# Covering a Mixed Surface on an Arabinose Repressor

The surface our binder covers is a patchwork of helices, loops and a little strand, with hydrophobic side chains lying among charged ones. It belongs to the arabinose metabolism transcriptional repressor from Agathobacter, and the sequence here may be just one domain of that protein.

The target: MNEILNQEKSIYIQISEMIENDILRDVLLEDERVPSTNELAKLYAINPSTAAKGINILVDAGILYKKRGIGMFVSDGAKEVIRTKRKARFC

The starting design, an 87-residue minibinder: MTADEVIKEISDRFREIKKNASGLSEAEVAEKLGEIARKIGDFAAKEPDRFAIADVYDVAGSHLIYLKIHLAEVKELLEEAKKEENQ

Predicted starting complex, target first:
């Protein structure tokens, strides 16, 4: 089930966190294709640029990777990257 | 059964549907989704922790989204194969 977006965080941060949670919960596995920015924008009724901004956080962090002309995929070791990033946030 | 065990079980079942999608009719997919819904309902009926119930439903919802996208892709591929056969 989708998490309901709330008004306390920037929408693009919420998008990135939802995808991270799906990776941590093994809903999205390594090398699995992630929905496109347009698919996410349609799904959550948000601006495509907002969805892209959320996804780009994950690409820049190495959690997702791009295959040119094909789409975006979960990186090898994505869970460990997420855990390290979240641990640093609390320390 | 714990919420974590139910989550693993339903996740495995969703992946089996996704893996076998090209060989399943719409009715067979619906039947398998109904089996997942029954397992979630059985868990929810016994579980006192409403946050644990919500976690199971959140995982199921995420899987449904990704399955929906995958089924659309499989439908496109099957339609392409039919065009080639009807040449």
């Amino acid at each position: 089930m989708n998490e309901i977006l709330n008004q306390e965080k920037s929408i693009y941060i919420q998008i990135s966190e939802m995808i991270e949670n799906d990776i941590l919960r093994d809903v999205l596995l390594e090398d699995e294709r992630v929905p496109s920015t347009n698919e996410l924008a349609k799904l959550y009724a948000i601006n495509p640029s907002t969805a892209a901004k959320g996804i780009n956080i994950l690409v820049d962090a190495g959690i997702l990777y791009k295959k040119r002309g094909i789409g975006m995929f979960v990186s090898d070791g994505a869970k460990e990257v997420i855990r390290t990033k979240r641990k640093a946030r609390f320390c | 059964m714990t919420a974590d065990e139910v989550i693993k079980e339903i996740s495995d079942r969703f992946r089996e549907i996704k893996k076998n999608a090209s060989g399943l009719s719409e009715a067979e997919v619906a039947e398998k989704l109904g089996e997942i819904a029954r397992k979630i309902g059985d868990f929810a009926a016994k579980e006192p922790d409403r946050f644990a119930i919500a976690d199971v439903y959140d995982v199921a919802g995420s899987h449904l989204i990704y399955l929906k996208i995958h089924l659309a892709e499989v439908k496109e591929l099957l339609e392409e194969a039919k065009k080639e056969e009807n040449q």

All the structures and outcomes that follow are computed, and none has been measured.

The binder's third helix supplies most of the starting contacts. Its V59, S62, H63 and Y66 gather around target V27, with S62 and Y66 hydrogen bonding to target D22. Further along, binder I65, I69 and E73 meet target L43, P35 and R33, respectively. From the first helix, R15 and K18 reach a target loop.

We compare each variant with the incumbent, the best design so far. Replacements are always in the binder, and they carry forward only when the variant ranks better.

## The third helix and the loop around target V27

We begin with D58→W and I65→L, which together rank about the same as the start. Tryptophan lies against target R25, which aspartate only grazes, and leucine takes over isoleucine's contact with target L43. Binder I69 also reaches that leucine, but the added contact brings no net gain.

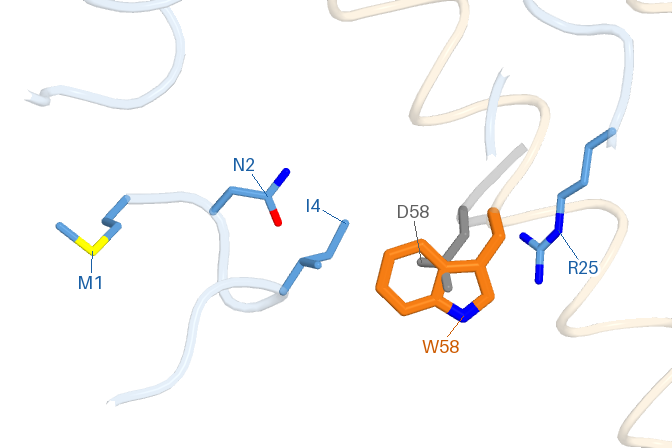
D58→W near target M1, N2, I4 and R25, with the old side chain in gray, the new one in orange and target residues in blue. Throughout, dashed lines are the polar contacts of just the one model drawn; some don't hold up in repeat predictions, and the text doesn't count them.

Next come Y66→Q and I69→F, and the ranking hardly moves. Glutamine keeps tyrosine's hydrogen bond to target D22 and its contacts with L28 and P35, but gives up V27. Phenylalanine extends beyond target P35 to E39 and L43. A loss at one position may be offsetting a gain at the other.

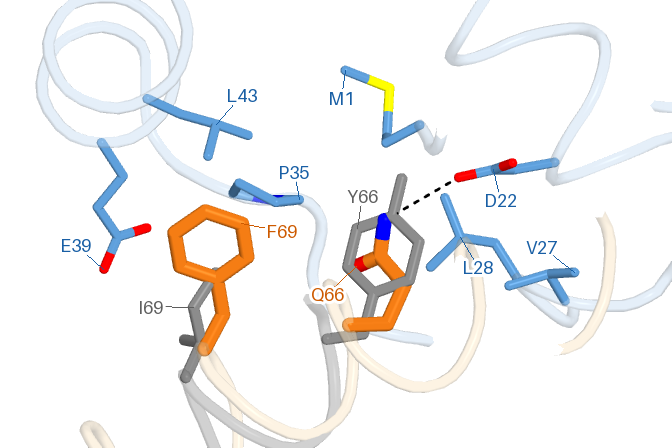
Y66→Q and I69→F among target D22, V27, L28, P35, E39 and L43.

A variant with Y57→F and H63→N ranks level with the incumbent. Neither ring at position 57 makes lasting contact with the target. Asparagine largely loses histidine's contact with target V27, while binder R15 gains a salt bridge to target E32. The histidine contact seems to be either modest or easily compensated.

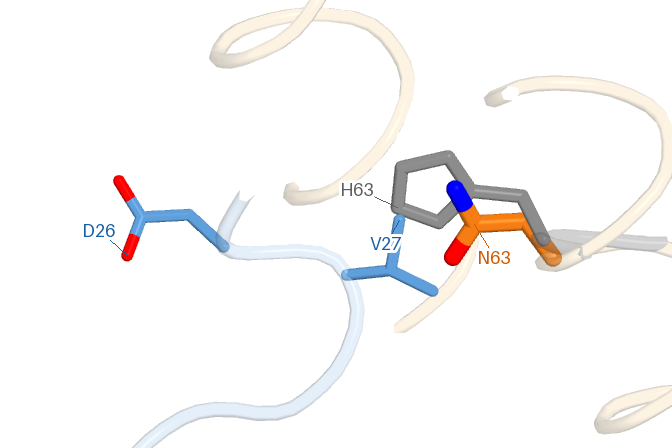
H63→N beside target D26 and V27.

With S62→W and H63→K, the design ranks far worse. In the incumbent, serine hydrogen bonds to target D22 and R25, and histidine rests on target V27. The variant cannot be placed reliably, so its contacts are unknown. A broad, rigid ring may fit poorly among those charges, though lysine could share the blame.

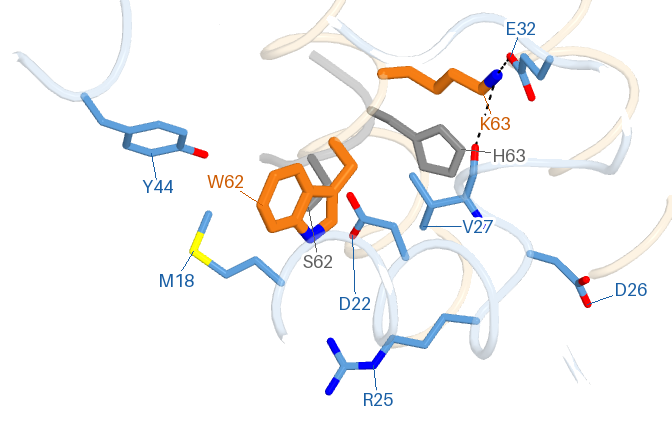
S62→W and H63→K near target M18, D22, R25, V27 and Y44.

Pairing R15→G with H63→F ranks far worse too. The incumbent's arginine hydrogen bonds to the backbone of target D26 and lies against L29. Glycine has no side chain to offer and tends to loosen helices. With no dependable pose, we cannot separate that from the effect of phenylalanine beside target V27.

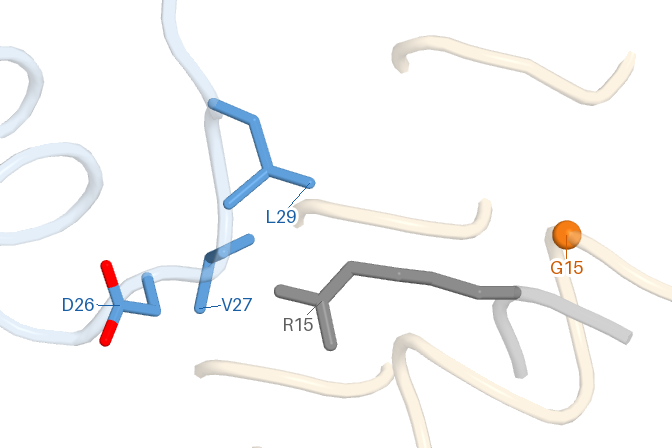
R15→G near target D26, V27 and L29, with the variant laid onto the earlier design's pose.

Now take V59→I and Y66→I: this variant ranks worse, and its position on the target is uncertain. The original valine touches target R25 and V27, while tyrosine spans target D22, V27, L28 and P35. Isoleucine has neither tyrosine's reach nor its hydroxyl, a plausible cost, although the change at 59 may contribute.

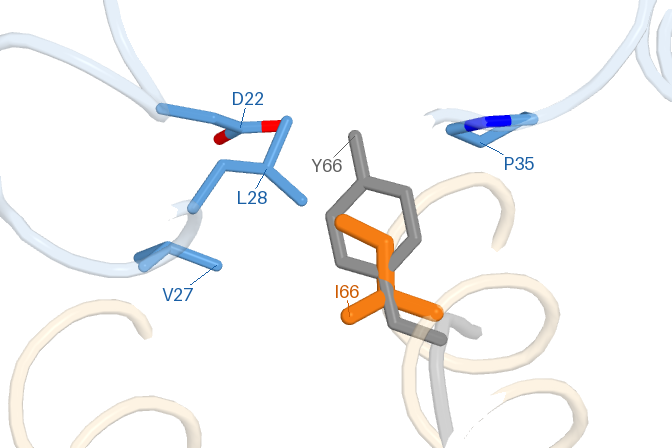
Y66→I beside target D22, V27, L28 and P35.

## Around target D22 and R25

The combination of S62→R and H63→W ranks better and becomes the incumbent. Where serine offers hydrogen bonds, arginine forms a salt bridge with target D22, leans on M18 and hydrogen bonds to Y44. That reach and charge may outweigh its closeness to the positive target R25. Tryptophan keeps histidine's contact with target V27, and the salt bridge to target E32 passes from binder K18 to R15. Either replacement could be helping.

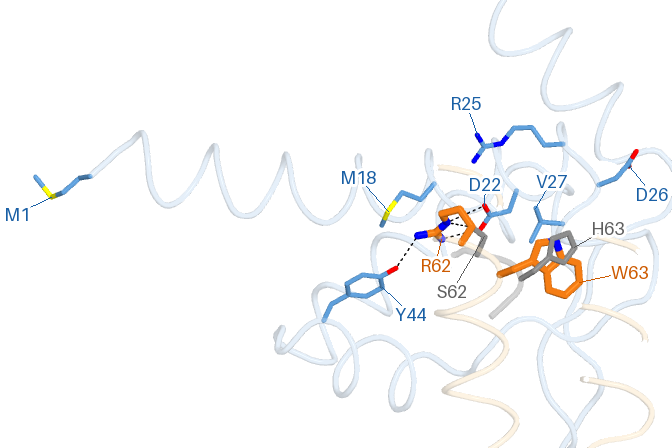
S62→R and H63→W among target M18, D22, R25, V27 and Y44.

On that background, D58→Q with R62→Y ranks far worse. Both replacements remove a charge that the incumbent uses in a salt bridge, D58 with target R25 and R62 with target D22. No trustworthy pose emerges, so the loss of these complementary charges is only a likely explanation.

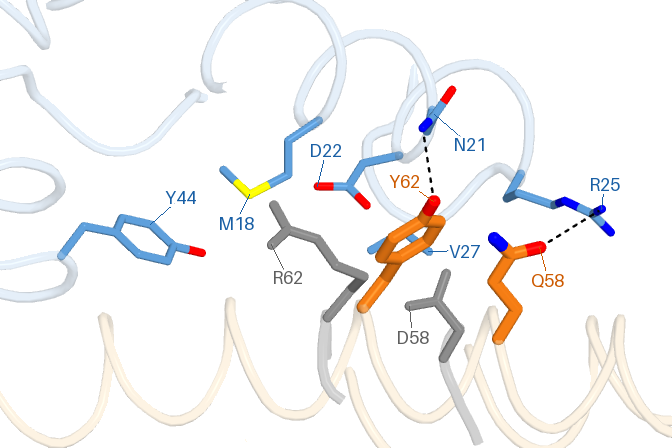
D58→Q and R62→Y near target M18, D22, R25 and Y44.

## From target D22 across to P35 and L43

Combine Y66→H with I69→Q, and the result ranks far worse. Histidine still hydrogen bonds to target D22 and touches L28 and P35, but no longer meets V27. Glutamine retains target E39 while losing isoleucine's contacts with P35 and L43. Thinning the hydrophobic contact at both positions at once may be what costs so much.

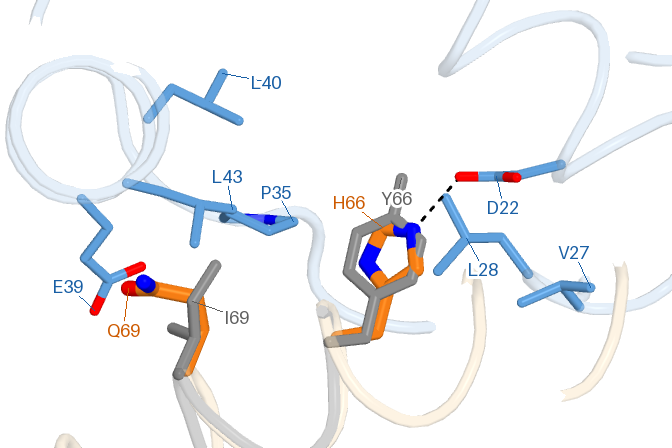
Y66→H and I69→Q among target D22, V27, L28, P35, E39 and L43.

The variant carrying W63→H and I69→F ranks better and takes over as incumbent. Histidine touches target V27 as tryptophan does, and phenylalanine meets the same target P35, E39 and L43 as isoleucine. Elsewhere, binder R62 and E73 gain contact while R15 and I65 lose some. The larger ring at 69 may cover its patch more fully, but the contacts do not settle the matter. Notice that position 63 is back where it began, leaving only S62→R and I69→F carried forward.

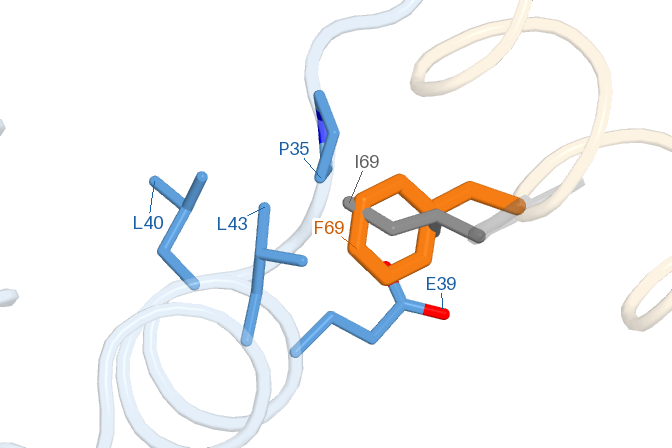
I69→F beside target P35, E39, L40 and L43.

R62→N together with Y66→M ranks far worse, and the binder finds no well-defined placement. Asparagine is neutral and much shorter than the arginine that links target D22 and Y44. Methionine is hydrophobic but cannot donate tyrosine's hydrogen bond. Target D22 thus presumably loses both of its partners.

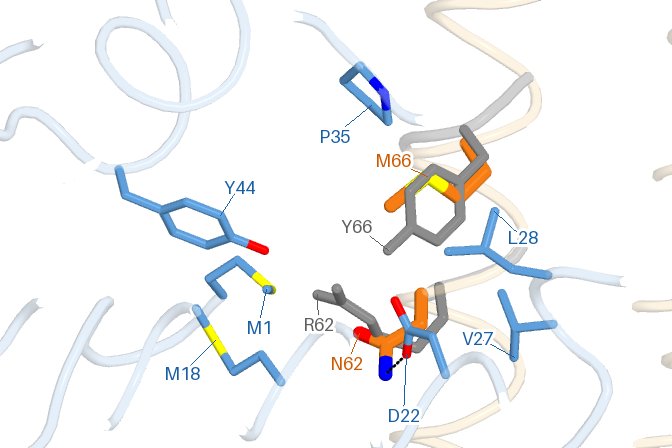
R62→N and Y66→M near target M18, D22, V27, L28, P35 and Y44.

When we turn to D58→E and R62→K, the design ranks worse, even though both charges are conserved. Glutamate keeps the salt bridge to target R25, and lysine keeps the one to target D22. Missing are arginine's hydrogen bond to target Y44 and its contact with M18. This suggests that arginine's branched head offers more than charge, though the longer acid at 58 may also matter.

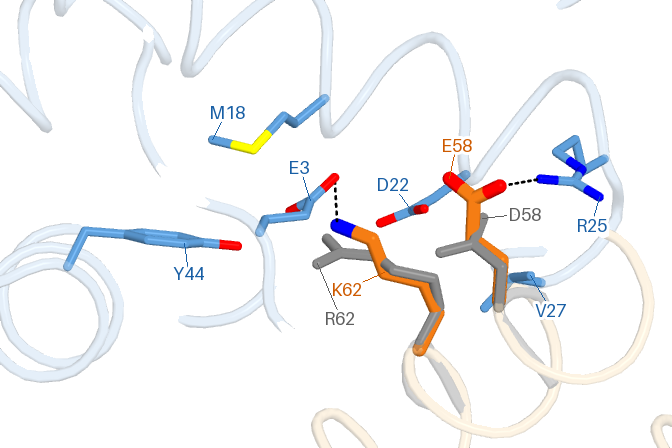
D58→E and R62→K among target M18, D22, R25, V27 and Y44.

Y66→W and E73→D give a variant that ranks far worse. Tryptophan keeps all of tyrosine's partners, including the hydrogen bond to target D22. Aspartate still pairs with target R33, but loses glutamate's snug contact with it and sits near the negative target E39. Repulsion or an awkward fit of the larger ring might contribute, yet the contacts do not fully explain so large a drop.

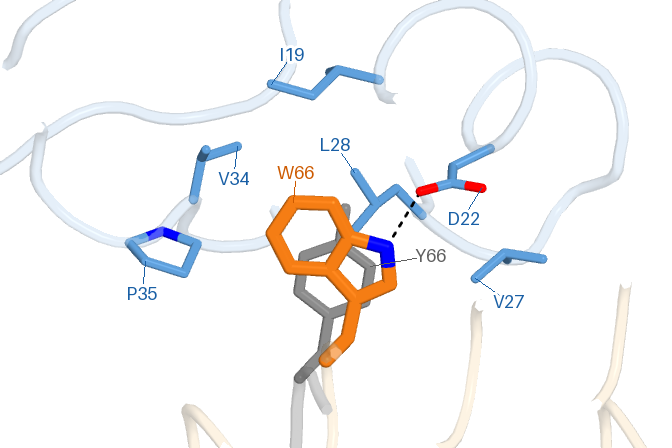
Y66→W beside target I19, D22, V27, L28, V34 and P35.

With I65→F and F69→G, the design ranks about even, so the incumbent stays. Glycine gives up nearly all of the ring's contact with target P35, E39 and L43. One helical turn away, the new phenylalanine settles against target L43 and Y44, where isoleucine only brushes L43. One ring may be compensating for the other, perhaps helped by a regained salt bridge between binder R15 and target E32.

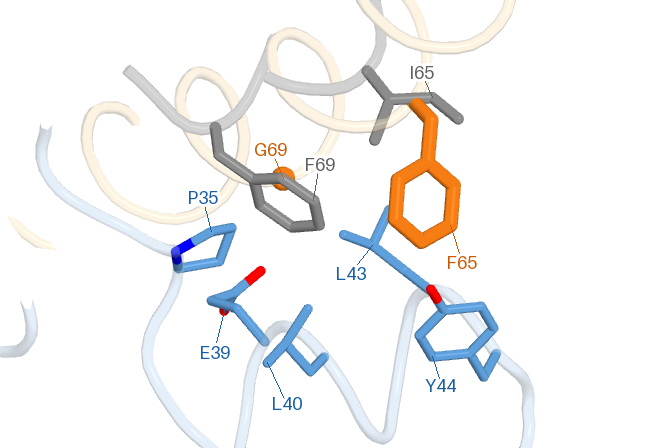
I65→F and F69→G near target P35, E39, L40, L43 and Y44.

The pair R62→S and Y66→E ranks far worse, with no reliable pose to inspect. Serine is tolerated in the starting design, but it cannot make arginine's salt bridge to target D22. Glutamate removes tyrosine's ring and would bring a negative charge toward that same aspartate, plausibly turning attraction into repulsion.

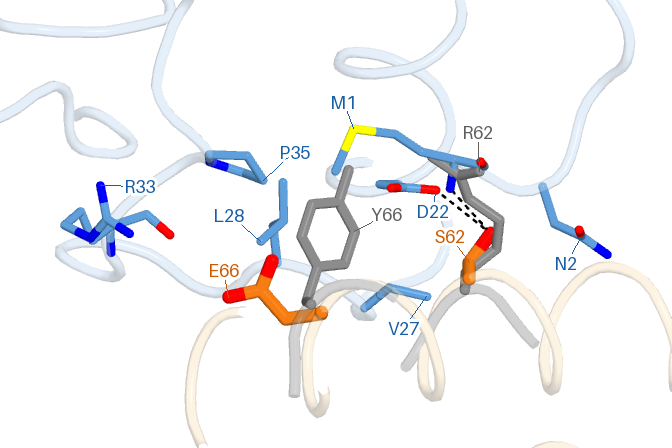
R62→S and Y66→E near target D22, V27, L28, R33 and P35.

## The flanks at target L29 and R33

Here the replacements are R15→H and E73→W, and the variant ranks better, so both are kept. Histidine preserves arginine's hydrogen bond to the backbone of target D26 and its contact with L29. Tryptophan gives up the salt bridge to target R33, but still lies against that residue and also reaches the target's own F73. Aromatic rings sit well against both arginine and phenylalanine, which may explain the gain, although neither replacement is tested alone.

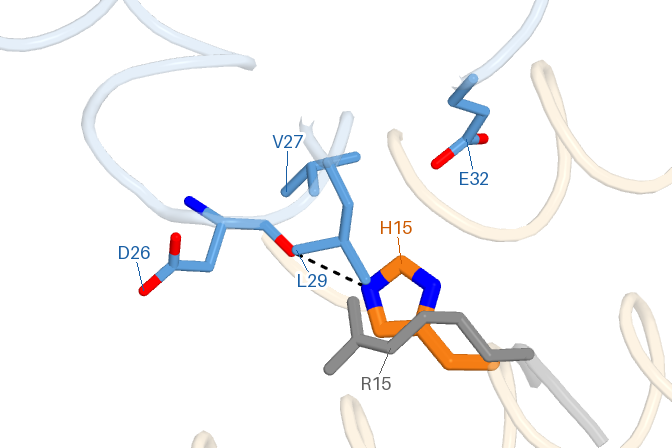
R15→H beside target D26, V27, L29 and E32.

## The whole interface

The best design overall carries R15→H, S62→R, I69→F and E73→W. It ranks far better than the start, and its interface is predicted with confidence.

Its sequence: MTADEVIKEISDRFHEIKKNASGLSEAEVAEKLGEIARKIGDFAAKEPDRFAIADVYDVAGRHLIYLKFHLAWVKELLEEAKKEENQ

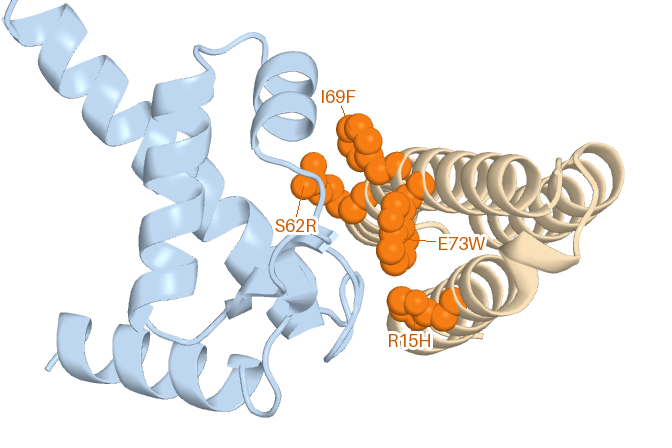
The final complex, with the target in pale blue, the binder in pale orange and side chains that differ from the start as orange spheres.

So what does this target want? The predictions favor a helix that gives target D22 a pair of partners. Arginine at binder position 62 supplies positive charge and reaches target Y44, while tyrosine at 66 supplies a hydrogen bond and covers target V27, L28 and P35. Beside them, binder D58 pairs with target R25, and H63 rests on target V27.

Further along, the predictions favor a hydrophobic ring over target L43, with phenylalanine at binder 69 or, about equally, at 65 when 69 is glycine. On the flanks, they favor binder H15 and W73 together, while binder K18 pairs with target E32.

Because the replacements come in pairs, the cautions are inferences. The predictions disfavor aromatic rings at binder 62, glycine at 15, aspartate at 73, and any residue at 66 that cannot donate a hydrogen bond to target D22. Keeping that bond is no guarantee, since the variants with histidine or tryptophan at 66 retain it and still rank far worse. The favored arrangement satisfies the target's aspartate and covers the hydrophobic surface beside it.